A tryptophan, with an arginine one helical turn away, marks the binding site on this target, a hemerythrin-like domain-containing protein from Sphingobium. The binder is a nanobody, numbered sequentially rather than by an antibody scheme.

Target: MDLDELRRQHAEIGLTARALERAVAEEYQPEGVARLRWQLARQLLTHVALEDRIFYPTLKRSPEASTRDHATALEKELGALGERFRAYMTDWSDMRIGREWPAFCVETRLILDMLMERVGREDRLFDTLSQRRGIDRSPAARSA

Starting nanobody: EVQLVESGGGLVQAGGSLRLSCVASGITLEDDGIAWYRQPPGNERDWVATIILEFEFYADSVKGRFTVSRDNAKNTLYLQMNSLEPEDTATYYCWDEDNQIWGQGTLVTVSS

All structures and outcomes here are computed predictions, untested by experiment. Each round makes one substitution in the incumbent, the best design so far.

## Round 1: Phe55

Does changing phenylalanine 55 to leucine make a tighter or a looser binder? Much looser, by prediction. In the starting design, this CDR2 ring rests on the target's Leu45. The variant cannot be placed reliably, so its contacts offer no explanation.

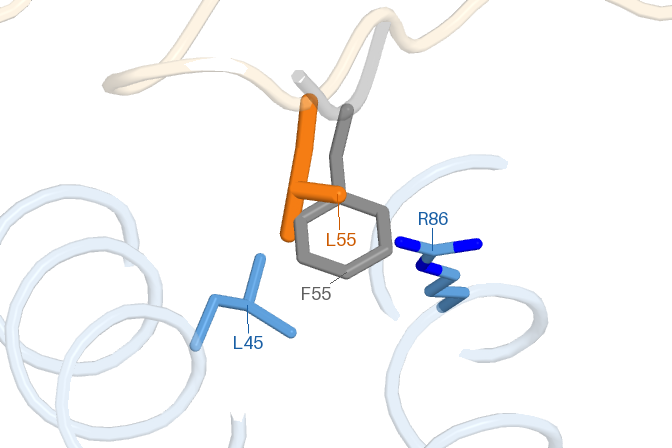
Phenylalanine 55 to leucine, with the old side chain gray, the new one orange, and target Leu45 and Arg86 blue. Here and below, any dashes link polar atoms that lie close in one sampled model; only those that persist from model to model count as bonds in the text.

## Round 2: Ile52

Would changing isoleucine 52 to leucine cost the binder its grip? Yes, the predicted grip loosens sharply. Ile52, in CDR2, nestles among target Trp38, Ala41, Arg42 and Leu45, while the variant finds no convincing position. The side chains are isomers, so shape probably matters here.

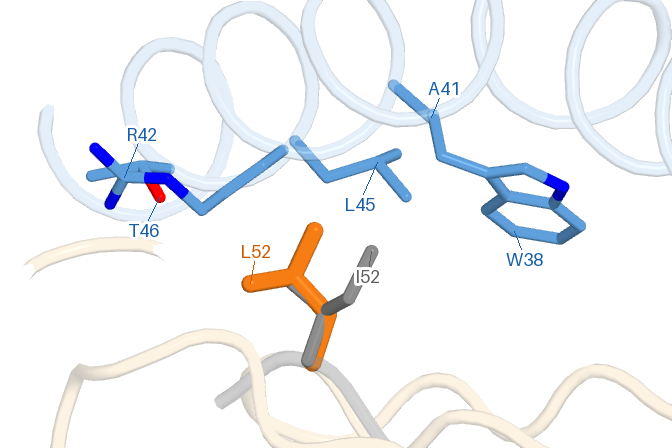
Isoleucine 52 to leucine among target Trp38, Ala41, Arg42 and Leu45.

## Round 3: Glu97

How does changing glutamate 97 to methionine affect engagement with the target? It strengthens predicted engagement, and the variant becomes the incumbent. The CDR3 glutamate lies against target Gln39 and hydrogen-bonds to its backbone. Methionine instead meets target Trp38 and Arg42, whose ring and carbon chain plausibly suit a flexible, nonpolar partner. Elsewhere, binder Trp95 reaches target Arg35, and binder Asp46 nears the like-charged target Asp94.

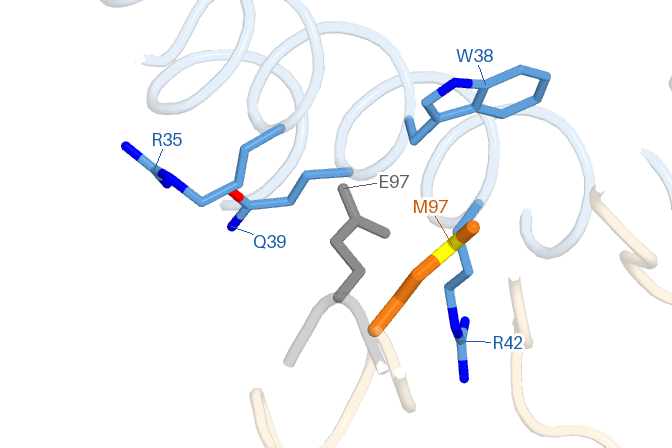
Glutamate 97 to methionine beside target Arg35, Trp38, Gln39 and Arg42.

## Round 4: Ile52

Is binding tighter or looser after changing isoleucine 52 to tyrosine? It is predicted to be far looser. Isoleucine's fit against target Trp38, Ala41, Arg42 and Leu45 gives way to an uncertain arrangement, perhaps because the ring is too bulky.

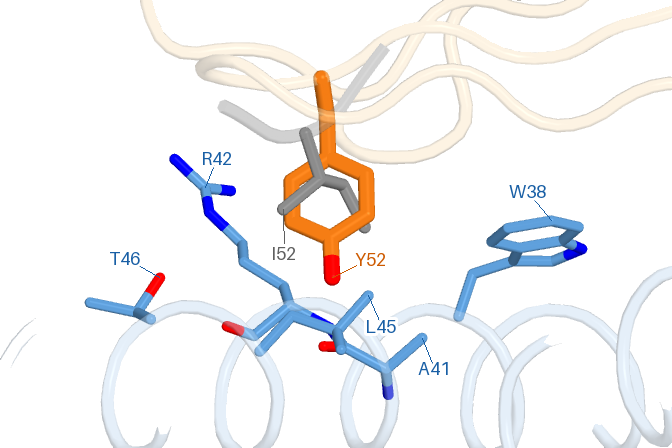
Isoleucine 52 to tyrosine among target Trp38, Ala41, Arg42 and Leu45.

## Round 5: Phe57

Would changing phenylalanine 57 to aspartate loosen the grip? Yes, the computed grip slackens greatly. This CDR2 ring lies against target Trp38, Arg86 and Met89, and no dependable complex emerges with aspartate. A short, charged group is probably poor cover for that largely nonpolar surface.

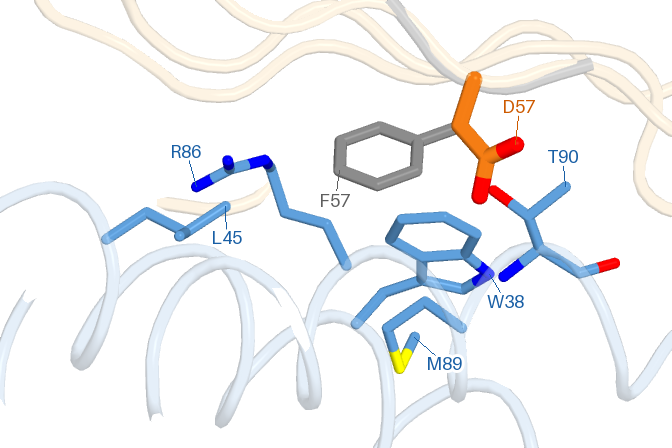
Phenylalanine 57 to aspartate, overlaid on the earlier pose, near target Trp38, Arg86 and Met89.

## Round 6: Gly33

What does changing glycine 33 to isoleucine do to engagement? It greatly strengthens modelled engagement and is carried forward. The CDR1 glycine only grazes target Arg42, whereas isoleucine presses against both Arg42 and Trp38, apparently filling vacant space.

The binder also shifts. Its framework residues Tyr37 and Asp46 gain hydrogen bonds to target Asp94 and Ser93, respectively, while its Phe55, Trp95 and Met97 lose their respective contacts with target Arg86, Arg35 and Arg42. The benefit may owe something to this resettling.

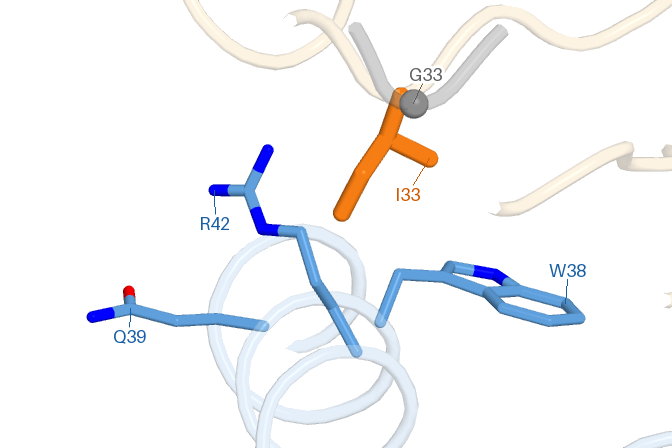
Glycine 33 to isoleucine, with the old binder overlaid on the new pose, near target Trp38, Gln39 and Arg42.

## Round 7: Asp32

Does changing aspartate 32 to asparagine tighten or loosen binding? Neither: predicted affinity roughly matches the incumbent's, so aspartate stays. Both residues merely brush target Arg42. Binder Phe55, Trp95 and Met97 pick up contacts, without evident benefit.

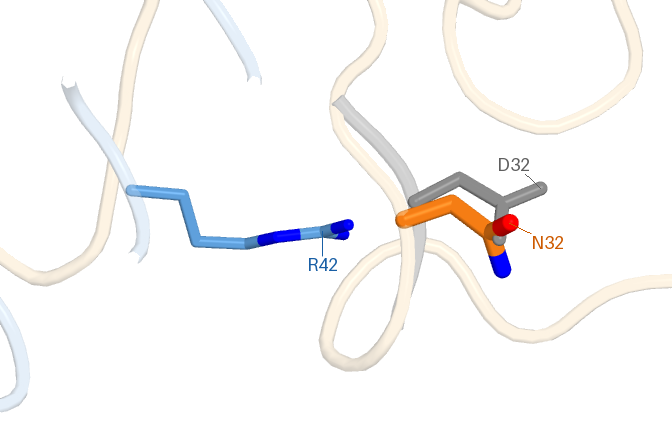
Aspartate 32 to asparagine beside target Arg42.

## Round 8: Asp31

Would the binder lose grip on changing aspartate 31 to glutamate? No, its expected grip is about the same, and the incumbent stands. Either residue hydrogen-bonds to target Arg42 through its own backbone, which may be why side-chain length matters little.

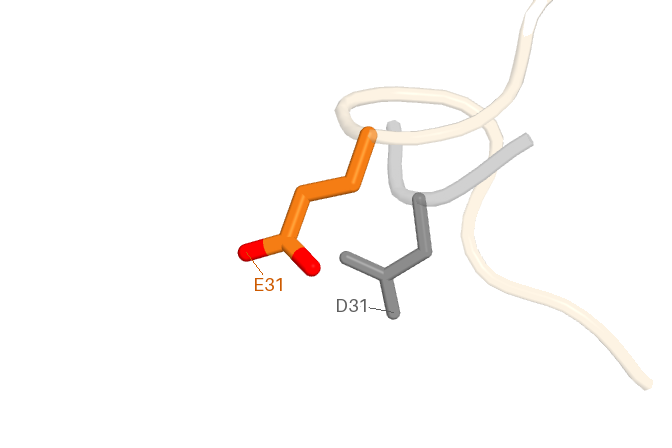
Aspartate 31 to glutamate, with no target residue close enough to be drawn.

## Round 9: Phe57

How does changing phenylalanine 57 to glutamate alter engagement? It severely weakens predicted engagement. The ring now spans target Trp38, Leu45, Arg86, Met89 and Thr90, and the variant has no trustworthy placement. Any attraction to Arg86 seems unable to replace that packing.

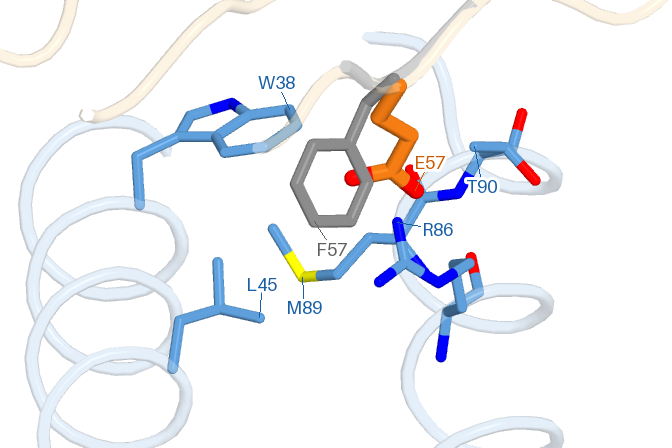
Phenylalanine 57 to glutamate, overlaid on the earlier pose, near target Trp38, Leu45 and Arg86.

## Round 10: Asp32

Is the binder tighter or looser after changing aspartate 32 to tryptophan? Looser, the prediction says. Tryptophan, like aspartate, hardly reaches target Arg42, and binder Gln100 gains a hydrogen bond to target Arg35. These contacts do not explain the decline.

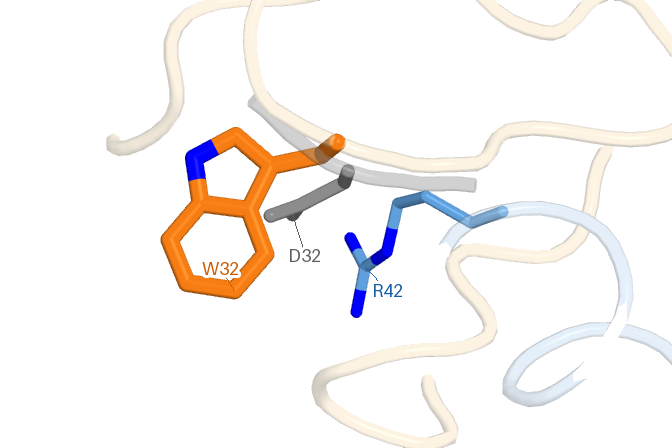
Aspartate 32 to tryptophan beside target Arg42.

## Round 11: Phe57

Would changing phenylalanine 57 to arginine weaken the grip? Yes, the modelled grip loosens drastically. The ring's broad contact around target Trp38 and Met89 gives way to an unresolved complex. Both signs of charge now fare badly, suggesting that the loss of the ring is the shared problem.

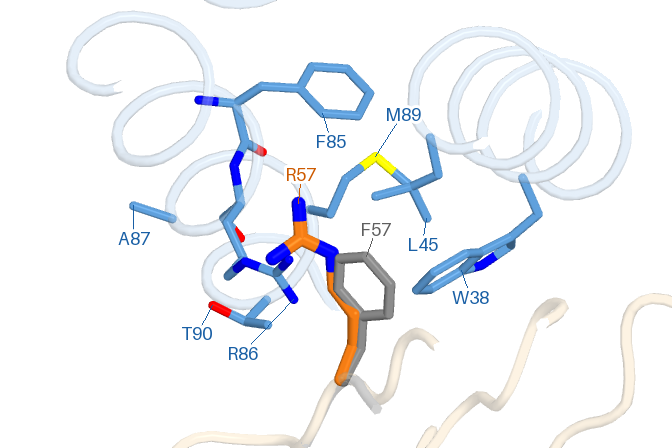
Phenylalanine 57 to arginine, overlaid on the earlier pose, near target Trp38, Arg86 and Met89.

## Round 12: Phe57

What happens to engagement on changing phenylalanine 57 to leucine? It is predicted to weaken greatly. Leucine still touches target Trp38, Arg86 and Thr90 but misses Leu45 and Met89. Binder Asp46 also loses its hydrogen bond to target Ser93, while binder Leu53 meets target Thr46. Nonpolar character alone appears insufficient without the ring's reach.

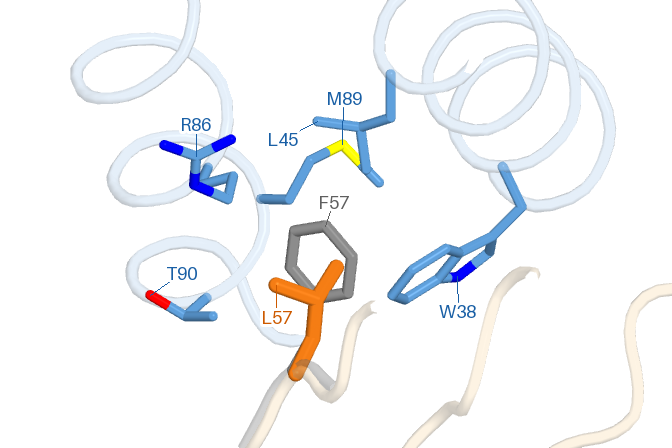
Phenylalanine 57 to leucine among target Trp38, Leu45, Arg86, Met89 and Thr90.

## Round 13: Ala59

Does changing alanine 59 to leucine give a tighter or a looser binder? Tighter, by prediction, making this the new incumbent. The CDR2 alanine skims target Thr90, and leucine skims target Ser93 instead. Such light contacts leave the gain unexplained.

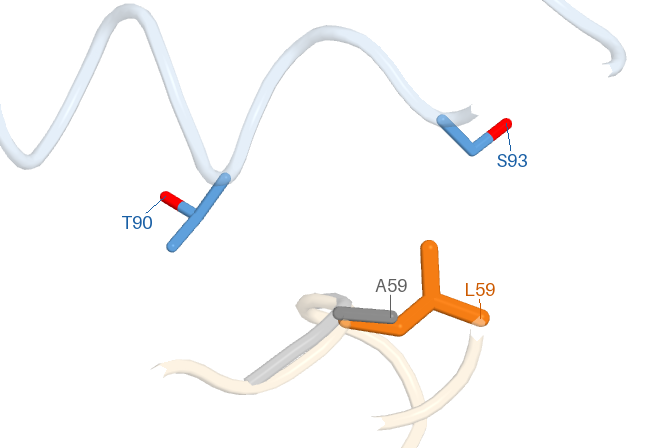
Alanine 59 to leucine near target Thr90 and Ser93.

## Round 14: Ile52

Would changing isoleucine 52 to leucine loosen this incumbent's grip? No, the computed grip stays about level, and isoleucine is retained. Leucine keeps the contacts with target Trp38, Ala41, Arg42 and Leu45, and binder Phe55 gains one with target Arg86. The same substitution is very costly in round 2, so the intervening changes may have made the interface more forgiving of shape.

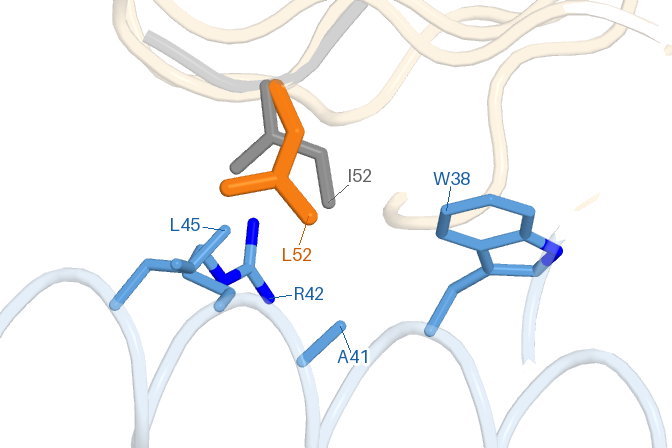
Isoleucine 52 to leucine against target Trp38, Ala41, Arg42 and Leu45.

## Round 15: Phe55

How does changing phenylalanine 55 to isoleucine affect engagement? It leaves predicted engagement essentially unchanged and is not kept. Both side chains lean on target Leu45, so a ring seems unnecessary here. Leucine's poor showing in round 1 could reflect its shape or the earlier design.

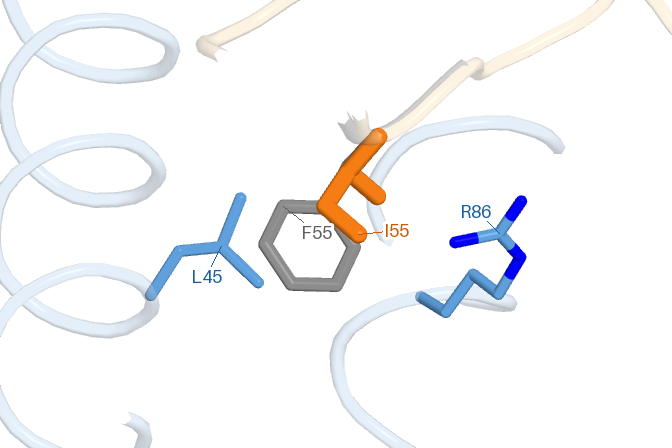
Phenylalanine 55 to isoleucine near target Leu45 and Arg86.

## Round 16: Phe55

Is binding tighter or looser after changing phenylalanine 55 to tyrosine? Neither: expected affinity is similar, and the incumbent remains. Tyrosine preserves the contact with target Leu45, and its hydroxyl finds no evident partner.

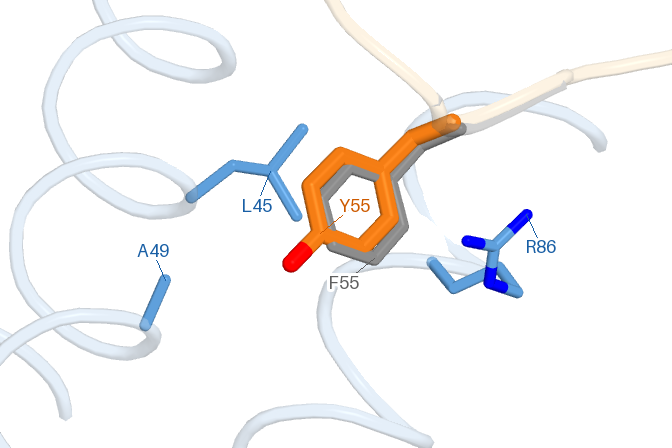
Phenylalanine 55 to tyrosine near target Leu45, Ala49 and Arg86.

## What the target wants

The best design comes from round 13 and is predicted to bind far better than the start. It combines glutamate 97 to methionine, glycine 33 to isoleucine and alanine 59 to leucine.

Final nanobody: EVQLVESGGGLVQAGGSLRLSCVASGITLEDDIIAWYRQPPGNERDWVATIILEFEFYLDSVKGRFTVSRDNAKNTLYLQMNSLEPEDTATYYCWDMDNQIWGQGTLVTVSS

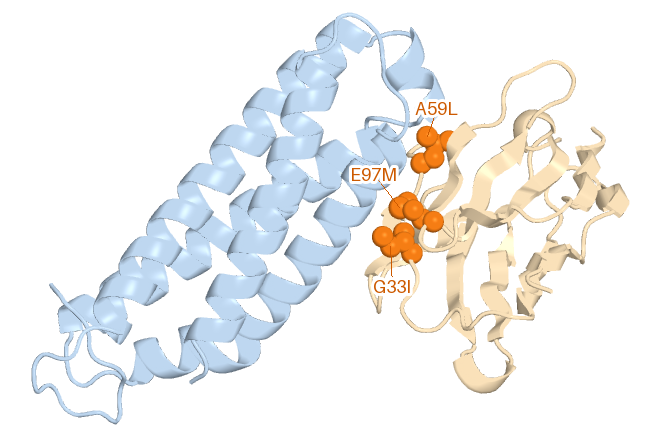
The final complex, with the target pale blue, the binder pale orange and side chains that differ from the start as orange spheres.

The predictions favor surrounding the target's Trp38 with nonpolar side chains: phenylalanine at binder position 57, isoleucine at 33, methionine at 97 and isoleucine at 52, where leucine serves only in the improved design. They also prefer leucine to alanine at 59, and in that design accept phenylalanine, isoleucine or tyrosine at 55, against target Leu45.

Around this core, the modelled binder pairs Asp98 with target Arg42 in a salt bridge, sets Trp47 and Thr50 against target Trp38, and hydrogen-bonds through Tyr37 and Asp46 to the target around Asp94. No round tests these binder positions.

The predictions disfavor a charge or leucine at binder position 57, tyrosine at 52, tryptophan at 32 and, at least in the starting design, leucine at 55.